Interviewer: We have a 90-residue minibinder and its target, the GlcG protein.

The target sequence is: MKTLSFFFGASILALASSSAFAATHQQLDNAQALQVISSVKASLAAQKSFGCVAVVDVSGTLLAFERLDGAPLGCVDASIGKARTSALYRAPSVKFMERLQKGENTVLEIPHAVALGGGYPLTLNGEVVGAVGVSTPVQALDNQASETAAQALK

The starting binder is: GVDMDYKIFLEYEKKFVKQWKKVDDLLNDGSLDELTREMGEMVKIFGIVAKYAGRVMASNDRKKAESARRRLRFMRIILLEQLGRFESKL

Modelled complex:
């Protein structure tokens, strides 16, 4: 009857393996991406504004996107580009816009970067897991709404 | 040649970025008449940038052609966002 004792030992190892699944690397999922979009929409609604909102993963690949009714033309590519910039370079995209507008035109050579403010990195437990990009009629709103949504993500 | 076309492309790119900053400032606190005039100038400068980018991209210089294509795509994204913002003021 020694084989039944080894079966109970395997059950204990399975429980330890279940605990190890909780230590997987951080990834932004679709539900979290939609929550980030919801946070941006609240900021835009508070300003009676409209726009595009894009959420990307760490590779800059699109996870979620919303174009609000009344959003201005040109916001689709702008919001996606802002998000990708912040994901790939782990910085608010406004930092690239500032460099370009001060005359550092080599910013235009940075691969996959769009030097327009309104992108912000998304973090979980201090790790960048993606980014959000916002494009509205107002540059300051783009910067503020993306940052606010990123800060709300836990 | 391609070297001259690329030099002119970069010169007008600088003009485009300066004009973009001017339009951006006017979107915040400019008159509609002034904003309209300066937005029109931004579009004119982009046309010149695109013309010289086209000449560079048609050349045999692969590095300059790729640079011009990439920078032009980015300036298009800037222009389209600003046009949308301008339309929102009308």
């Amino acid at each position: 009857m020694k084989t039944l004792s080894f079966f109970f030992g395997a059950s204990i190892l399975a429980l330890a393996s279940s605990s190890a699944f909780a230590a997987t690397h951080q990834q932004l999922d679709n539900a979290q991406a939609l929550q980030v979009i919801s946070s941006v929409k609240a900021s835009l609604a508070a300003q009676k504004s409209f726009g595009c909102v894009a959420v990307v993963d760490v590779s800059g690949t699109l996870l979620a996107f919303e174009r609000l009714d009344g959003a201005p033309l040109g916001c689709v590519d702008a919001s996606i580009g802002k998000a990708r910039t912040s994901a790939l370079y782990r910085a608010p995209s406004v930092k690239f816009m500032e460099r370009l507008q001060k005359g550092e035109n080599t910013v235009l050579e940075i691969p996959h970067a769009v030097a327009l403010g309104g992108g912000y990195p998304l973090t979980l437990n201090g790790e960048v897991v993606g980014a959000v990009g916002v494009s509205t009629p107002v540059q300051a709103l783009d910067n503020q709404a993306s940052e606010t949504a990123a800060q709300a993500l836990k | 040649g391609v070297d001259m076309d690329y030099k002119i492309f970069l010169e007008y790119e600088k003009k485009f970025v300066k004009q973009w900053k001017k339009v951006d400032d006017l979107l915040n606190d400019g008159s509609l008449d002034e904003l309209t005039r300066e937005m029109g100038e931004m579009v004119k400068i982009f046309g010149i940038v695109a013309k010289y980018a086209g000449r560079v991209m048609a050349s045999n210089d692969r590095k300059k052609a790729e640079s011009a294509r990439r920078r032009l795509r980015f300036m298009r994204i800037i222009l389209l966002e600003q046009l949308g913002r301008f339309e929102s003021k009308l």

How does it sit?

Designer: Its first and third helices lie against the target. In the first, Val17 and Trp20 cover a hydrophobic patch around target Leu100. The third sets nonpolar side chains against target Leu108, Val114 and Leu116, flanked by salt bridges to target Asp77, Lys82, Glu109 and Asp142. Every structure and effect here is computed, and none is measured in a lab.

Interviewer: What does tyrosine in place of Asp24 do?

Designer: Asp24, in the first helix, only grazes target Met97 and Gln101. The replacement is predicted to boost binding, and this variant becomes the current lead. Tyrosine rests against target Met97 and Gln139, with a backbone hydrogen bond to the latter, and binder Leu27, Asn28 and Gln82 also engage that glutamine. A plausible reason is that an uncharged, largely nonpolar side chain suits a neighbouring methionine better than a carboxylate does.

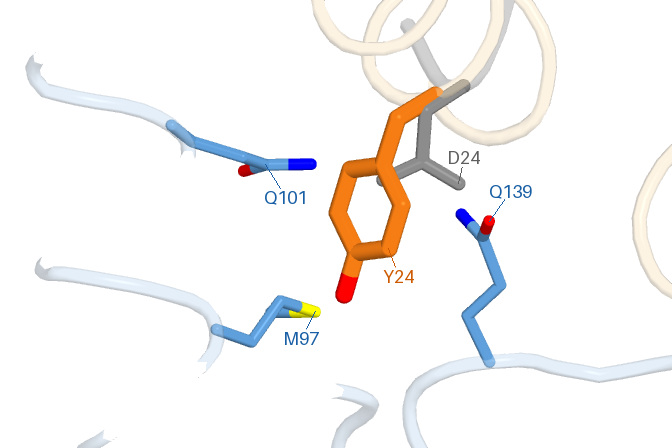
Tyrosine (orange) in place of Asp24 (gray), with target Met97, Gln101 and Gln139 in blue. Only one of the repeated predictions is pictured each time, with dashes for its possible hydrogen bonds; some don't hold up in repeat predictions, and the text doesn't count them.

Interviewer: And valine in place of Phe74?

Designer: Phe74 reaches from the third helix to target Leu100, Leu108, Val114 and Ala115. Valine is predicted to boost binding, so it joins Tyr24 in the current lead. It keeps only the Leu108 contact, and binder Met75 now meets that leucine too. The ring may be too bulky for the helix to settle comfortably, even though it touches more of the target.

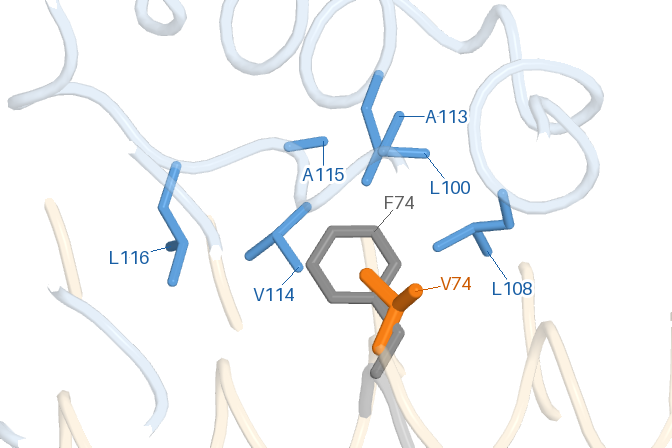
Valine in place of Phe74, near target Leu100, Leu108, Val114 and Ala115.

Interviewer: What about leucine in place of Glu13, threonine in place of Lys14, tyrosine in place of Val17 and threonine in place of Asn28, together?

Designer: All are in the first helix. Glu13 hydrogen-bonds to target Asn105 and touches Leu108, Lys14 skims Asn105, Val17 meets Leu100, and Asn28 hydrogen-bonds to Gln139. The combination is predicted to diminish binding sharply. Both hydrogen bonds go, as do the contacts of binder Leu27, Met75 and Gln82, although Tyr24 gains a hydrogen bond to target Gln139. Tyr17 spans target Leu100 and Leu108 and might crowd the interface, but no single replacement can be blamed.

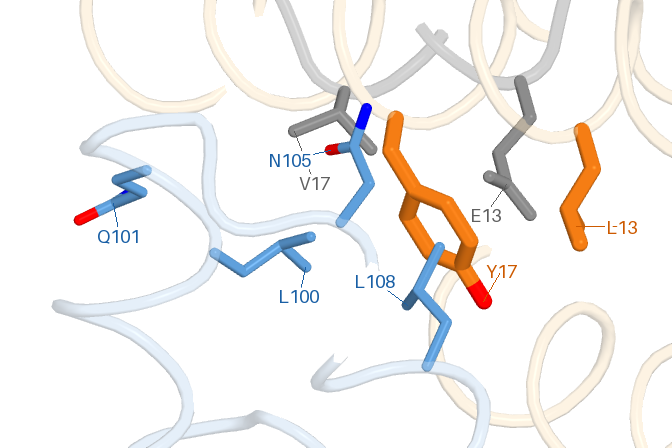
Tyrosine in place of Val17 and leucine in place of Glu13, with target Leu100, Gln101, Asn105 and Leu108.

Interviewer: How does valine in place of Glu81 fare?

Designer: This third-helix glutamate touches target Ala78, forms a salt bridge with Lys82 and hydrogen-bonds to Ser135, but also sits near the negative Asp142. Predicted binding is about unchanged. Valine meets target Leu116 and binder Leu80 reaches target Leu73, while several first-helix contacts with target Gln139 disappear. New packing and less repulsion may offset the lost bonds. Like any neutral replacement, it is not carried forward.

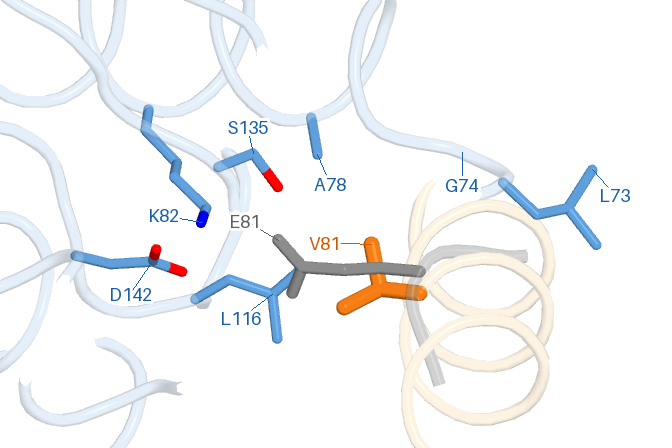
Valine in place of Glu81, among target Ala78, Lys82, Leu116, Ser135 and Asp142.

Interviewer: Serine in place of Lys14?

Designer: Lys14 hardly reaches target Asn105, and with serine the modelled binding holds steady. The new side chain is just as peripheral, which suggests this position contributes little.

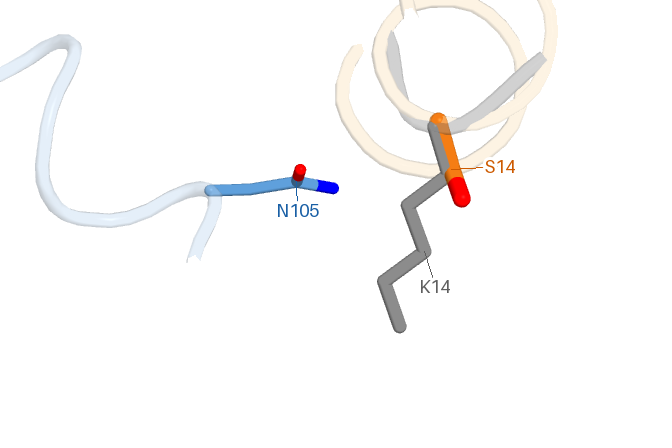
Serine in place of Lys14, beside target Asn105.

Interviewer: Suppose a variant has lysine in place of each of Glu13, Tyr24 and Ile78, plus aspartate in place of Arg76.

Designer: In the current lead, Glu13 meets target Asn105 and Leu108, and Tyr24 meets Met97 and Gln139. On the third helix, Arg76 pairs with target Asp77 and Ile78 leans on target Leu116. This set is predicted to diminish binding greatly. The binder can no longer be placed reliably, so there are no new contacts to read. Facing one aspartate with another, or putting a charge against a leucine, could each be costly, but their effects cannot be separated.

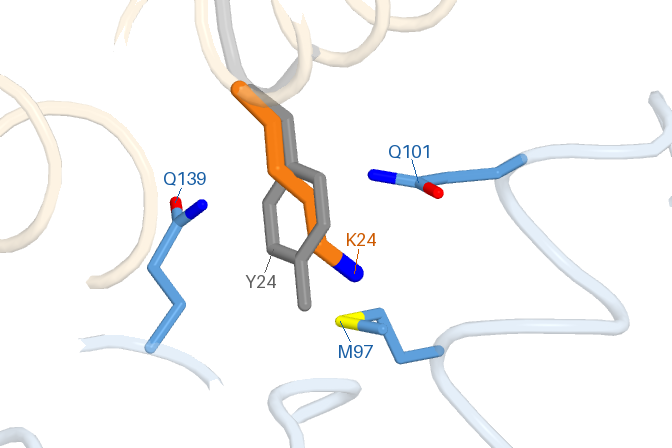
Lysine in place of Tyr24, laid onto the current lead's pose, with target Met97, Gln101 and Gln139.

Interviewer: What happens with asparagine in place of Ile77?

Designer: Binder Ile77 nestles against target Asp77, Ala78 and Val114. This one replacement is predicted to diminish binding severely. Asparagine makes only glancing contact with target Asp77, Val114 and Leu116, and binder Trp20 loses its hold on that leucine. The isoleucine probably acts as a hydrophobic anchor. A polar amide fills such a site poorly and pays a price for shedding water.

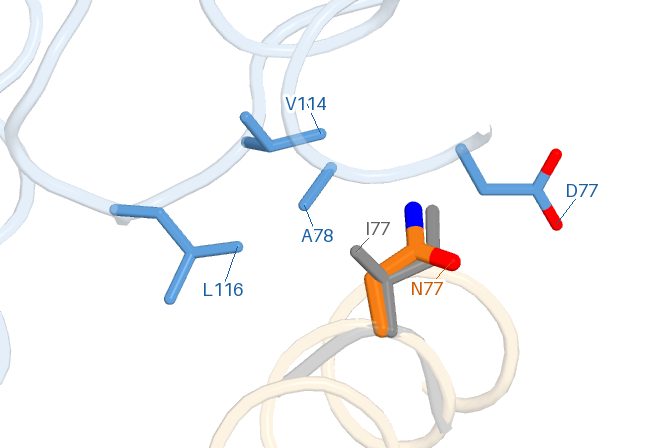
Asparagine in place of binder Ile77, with target Asp77, Ala78, Val114 and Leu116.

Interviewer: And threonine in place of Arg70?

Designer: Arg70, on the third helix, forms a salt bridge with target Glu109. The variant is expected to bind about as well as the current lead. Threonine only brushes target Leu108 and Glu109, but binder Arg71 also pairs with that glutamate, which may make the lost bridge dispensable.

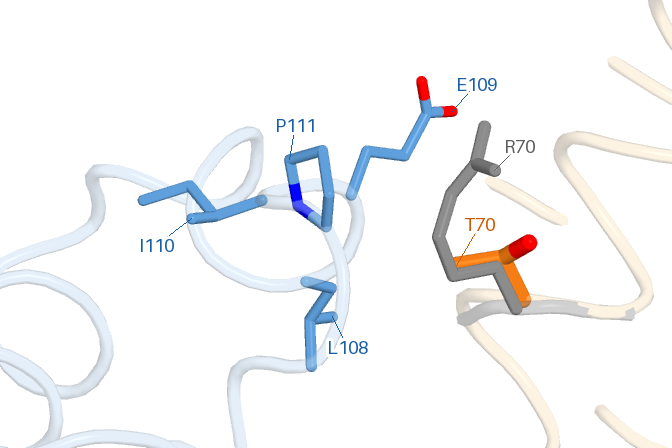
Threonine in place of Arg70, near target Leu108, Glu109, Ile110 and Pro111.

Interviewer: What of alanine in place of Gly84?

Designer: Gly84, late in the third helix, lies just within reach of the target loop at Pro72 and Leu73. Alanine is predicted to diminish binding. Its methyl group adds a contact with that proline, so the contacts alone don't explain the loss. Perhaps the close approach of the loop leaves too little room for a side chain.

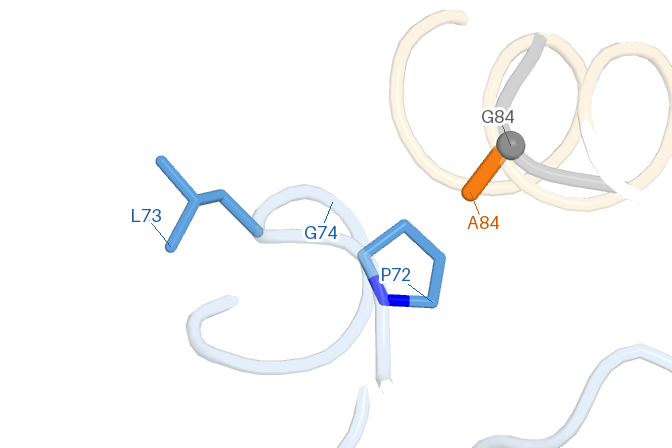
Alanine in place of Gly84, beside target Pro72, Leu73 and Gly74.

Interviewer: How about histidine in place of Trp20?

Designer: Trp20 spreads across target Met97, Leu100, Gln101 and Leu116. Even so, predicted binding scarcely moves. Histidine keeps just a faint touch on Leu116, and the contacts don't reveal why losing so much packing is tolerated.

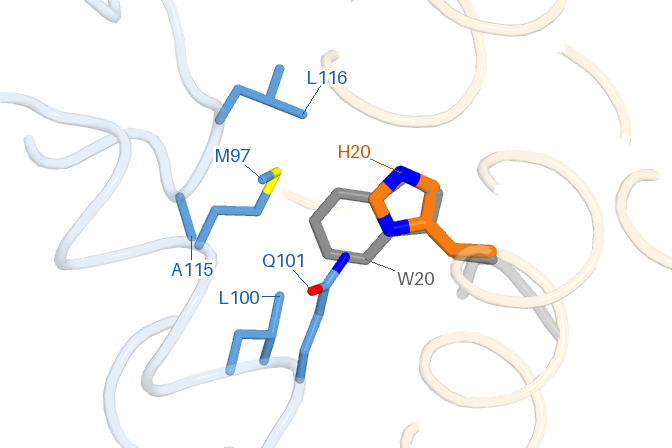
Histidine in place of Trp20, with target Met97, Leu100, Gln101 and Leu116.

Interviewer: And phenylalanine in place of Trp20?

Designer: Against the same tryptophan on the same patch, computed binding is again level. Phenylalanine retains all those partners, and binder Glu81 gains contact with target Leu116. A smaller ring appears sufficient here.

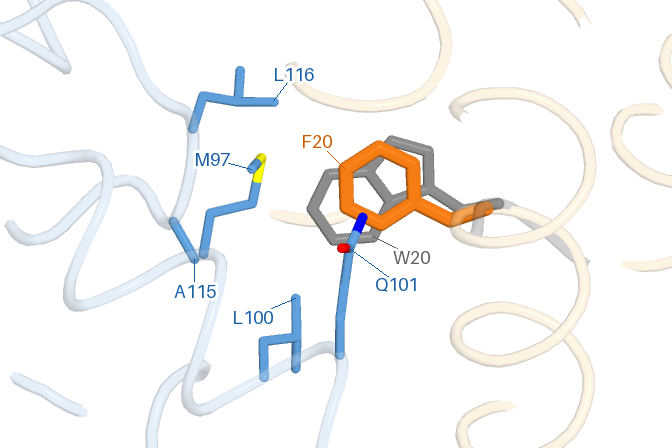
Phenylalanine in place of Trp20, with target Met97, Leu100, Gln101 and Leu116.

Interviewer: Take asparagine in place of Trp20, alanine in place of Lys21, tryptophan in place of Arg71 and lysine in place of Glu81. What then?

Designer: Besides the tryptophan's patch, this involves Lys21 against target Gln101, Arg71 against target Leu108 and Glu109, and Glu81 with its bonds to target Lys82 and Ser135. Together they are predicted to diminish binding drastically, and no dependable pose emerges. Removing two salt-bridging residues and bringing a positive charge toward target Lys82 could contribute, though none of these replacements is seen alone.

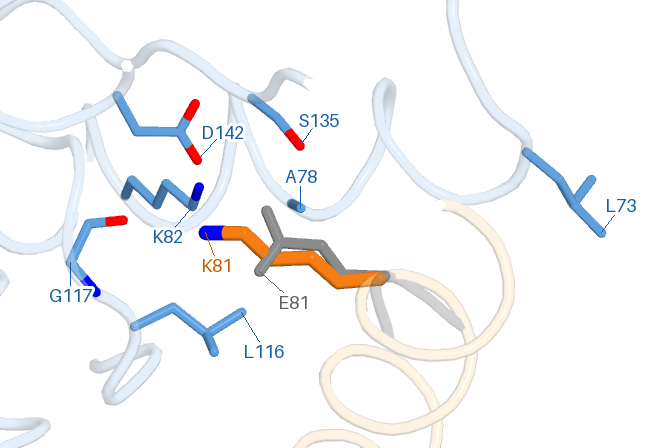
Lysine in place of Glu81, laid onto the current lead's pose, with target Ala78, Lys82, Ser135 and Asp142.

Interviewer: What does proline in place of Arg85 do?

Designer: Near the end of the third helix, Arg85 hydrogen-bonds to target Gln139 and the Thr136 backbone, touches Pro137 and pairs with Asp142, while lying close to the target's positive Lys82. Proline leaves predicted binding much as it is. It keeps only the Pro137 contact, which binder Ser88 loses, and binder Glu81 picks up target Leu116. Relief of repulsion may compensate, and proline may disturb a helix less near its end.

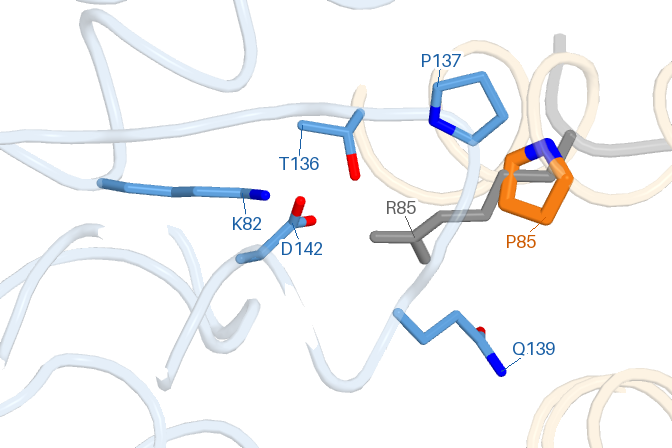
Proline in place of Arg85, with target Lys82, Thr136, Pro137, Gln139 and Asp142.

Interviewer: Phenylalanine in place of Ile78?

Designer: Binder Ile78 rests on target Leu116. The replacement is predicted to diminish binding. The ring reaches target Leu100 and Ala115 as well, but binder Trp20, Met75 and Gln82 lose their respective contacts with target Leu100, Leu108 and Gln139. The extra bulk seems to displace its neighbours.

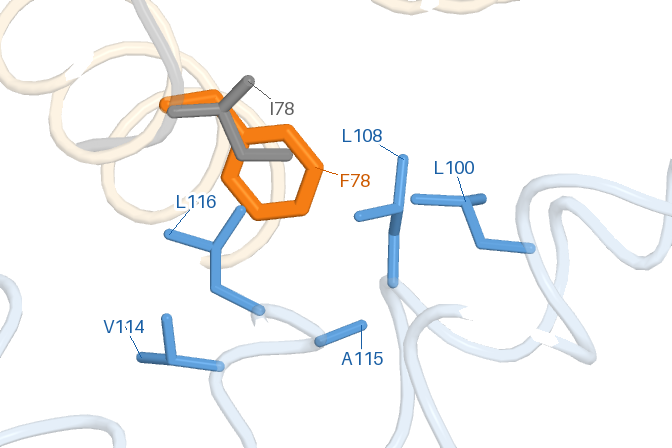
Phenylalanine in place of Ile78, among target Leu100, Leu108, Ala115 and Leu116.

Interviewer: How does leucine in place of Tyr24 compare?

Designer: Tyr24 lies against target Met97 and Gln139, with its backbone hydrogen bond to the glutamine. Binding is predicted to stay about the same. Leucine only skirts those residues, and binder Lys21, Leu27 and Asn28 lose their contacts, while Val74 gains one with target Val114. This suggests that tyrosine's advantage over aspartate owes more to being uncharged and hydrophobic than to the Gln139 network.

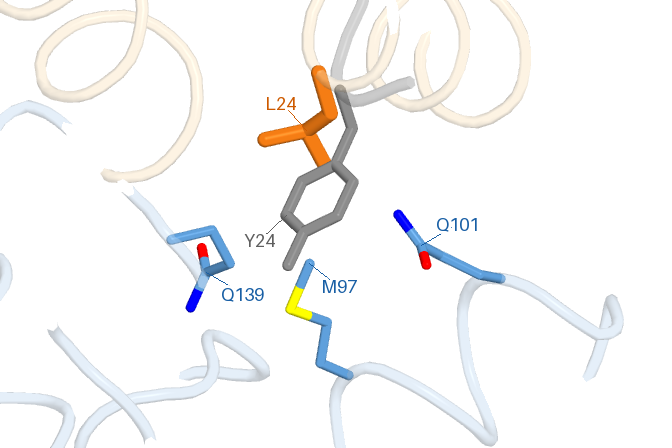
Leucine in place of Tyr24, with target Met97, Gln101 and Gln139.

Interviewer: And alanine in place of Asn28?

Designer: Asn28 hydrogen-bonds to target Gln139. No real change in binding is predicted. That bond and the one from binder Gln82 both vanish, another sign that hydrogen bonds to this glutamine may be optional.

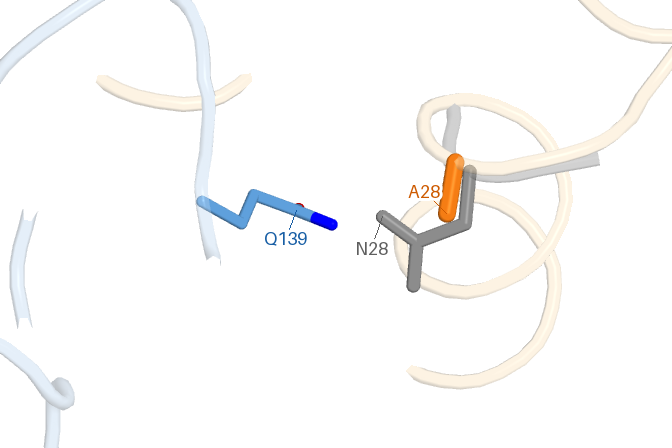
Alanine in place of Asn28, beside target Gln139.

Interviewer: What about valine in place of Glu13, serine in place of Lys14, lysine in place of Arg85 and tyrosine in place of Phe86?

Designer: Glu13 engages target Asn105 and Leu108, Lys14 skims Asn105, Arg85 holds the target stretch from Thr136 to Asp142, and Phe86 has no lasting target contact. This variant is predicted to boost binding and becomes the current lead. Val13 and Ser14 hardly touch the target, and Tyr86 has no steady partner. Lys85 keeps the arginine's contacts except its hydrogen bond to Gln139. Elsewhere, binder Arg73 gains a hydrogen bond to the target's Ala113 backbone, Glu81 meets target Leu116, and Arg70 loses its salt bridge. A subtle reseating may be responsible. Ser14 is neutral alone, and the credit cannot be divided further.

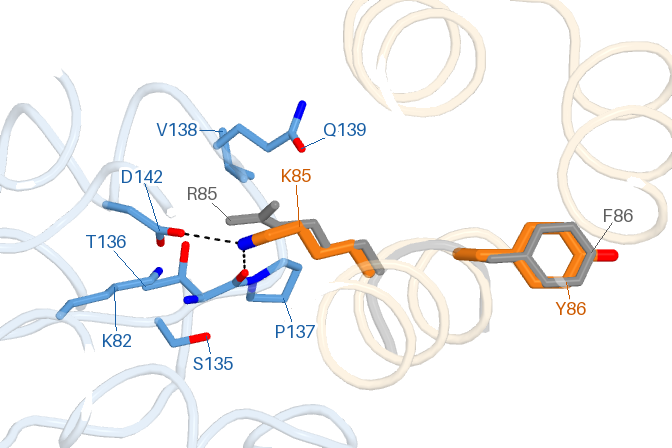
Lysine in place of Arg85 and tyrosine in place of Phe86, with target Lys82, Thr136, Pro137, Gln139 and Asp142.

Interviewer: Which design comes out best overall?

Designer: That one, which is predicted to bind far better than the start. It carries Val13, Ser14, Tyr24, Val74, Lys85 and Tyr86, and its interface is modelled with confidence.

Its sequence is: GVDMDYKIFLEYVSKFVKQWKKVYDLLNDGSLDELTREMGEMVKIFGIVAKYAGRVMASNDRKKAESARRRLRVMRIILLEQLGKYESKL

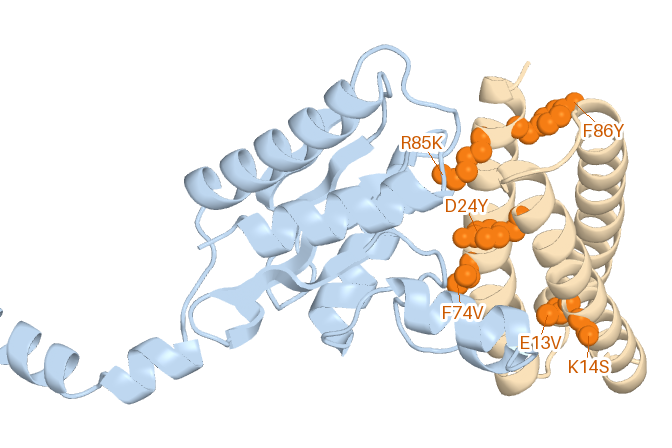
The whole final complex, with the target pale blue, the binder pale orange and side chains that differ from the start as orange spheres.

Interviewer: So what does this target want from a binder?

Designer: The predictions favor compact hydrophobic side chains along the binder's third helix: Val74 on target Leu108, Ile78 on target Leu116 and, most clearly, Ile77 on target Ala78 and Val114. They also favor glycine at binder position 84 and an uncharged, hydrophobic residue at 24, while position 20 accepts several kinds of ring. Around this core, binder Arg71, Arg76, Glu81 and Lys85 pair with target Glu109, Asp77, Lys82 and Asp142. The bridges from 70, 81 and 85 can each be spared, whereas those from 71 and 76 are removed only in combinations that fare badly, so keeping them is prudent. The same caution applies to Val17. The predictions argue against a polar residue at 77, phenylalanine at 74 or 78, aspartate at 24 and even a methyl group at 84, and, less certainly, against charges that face hydrophobic surface or a like charge on the target.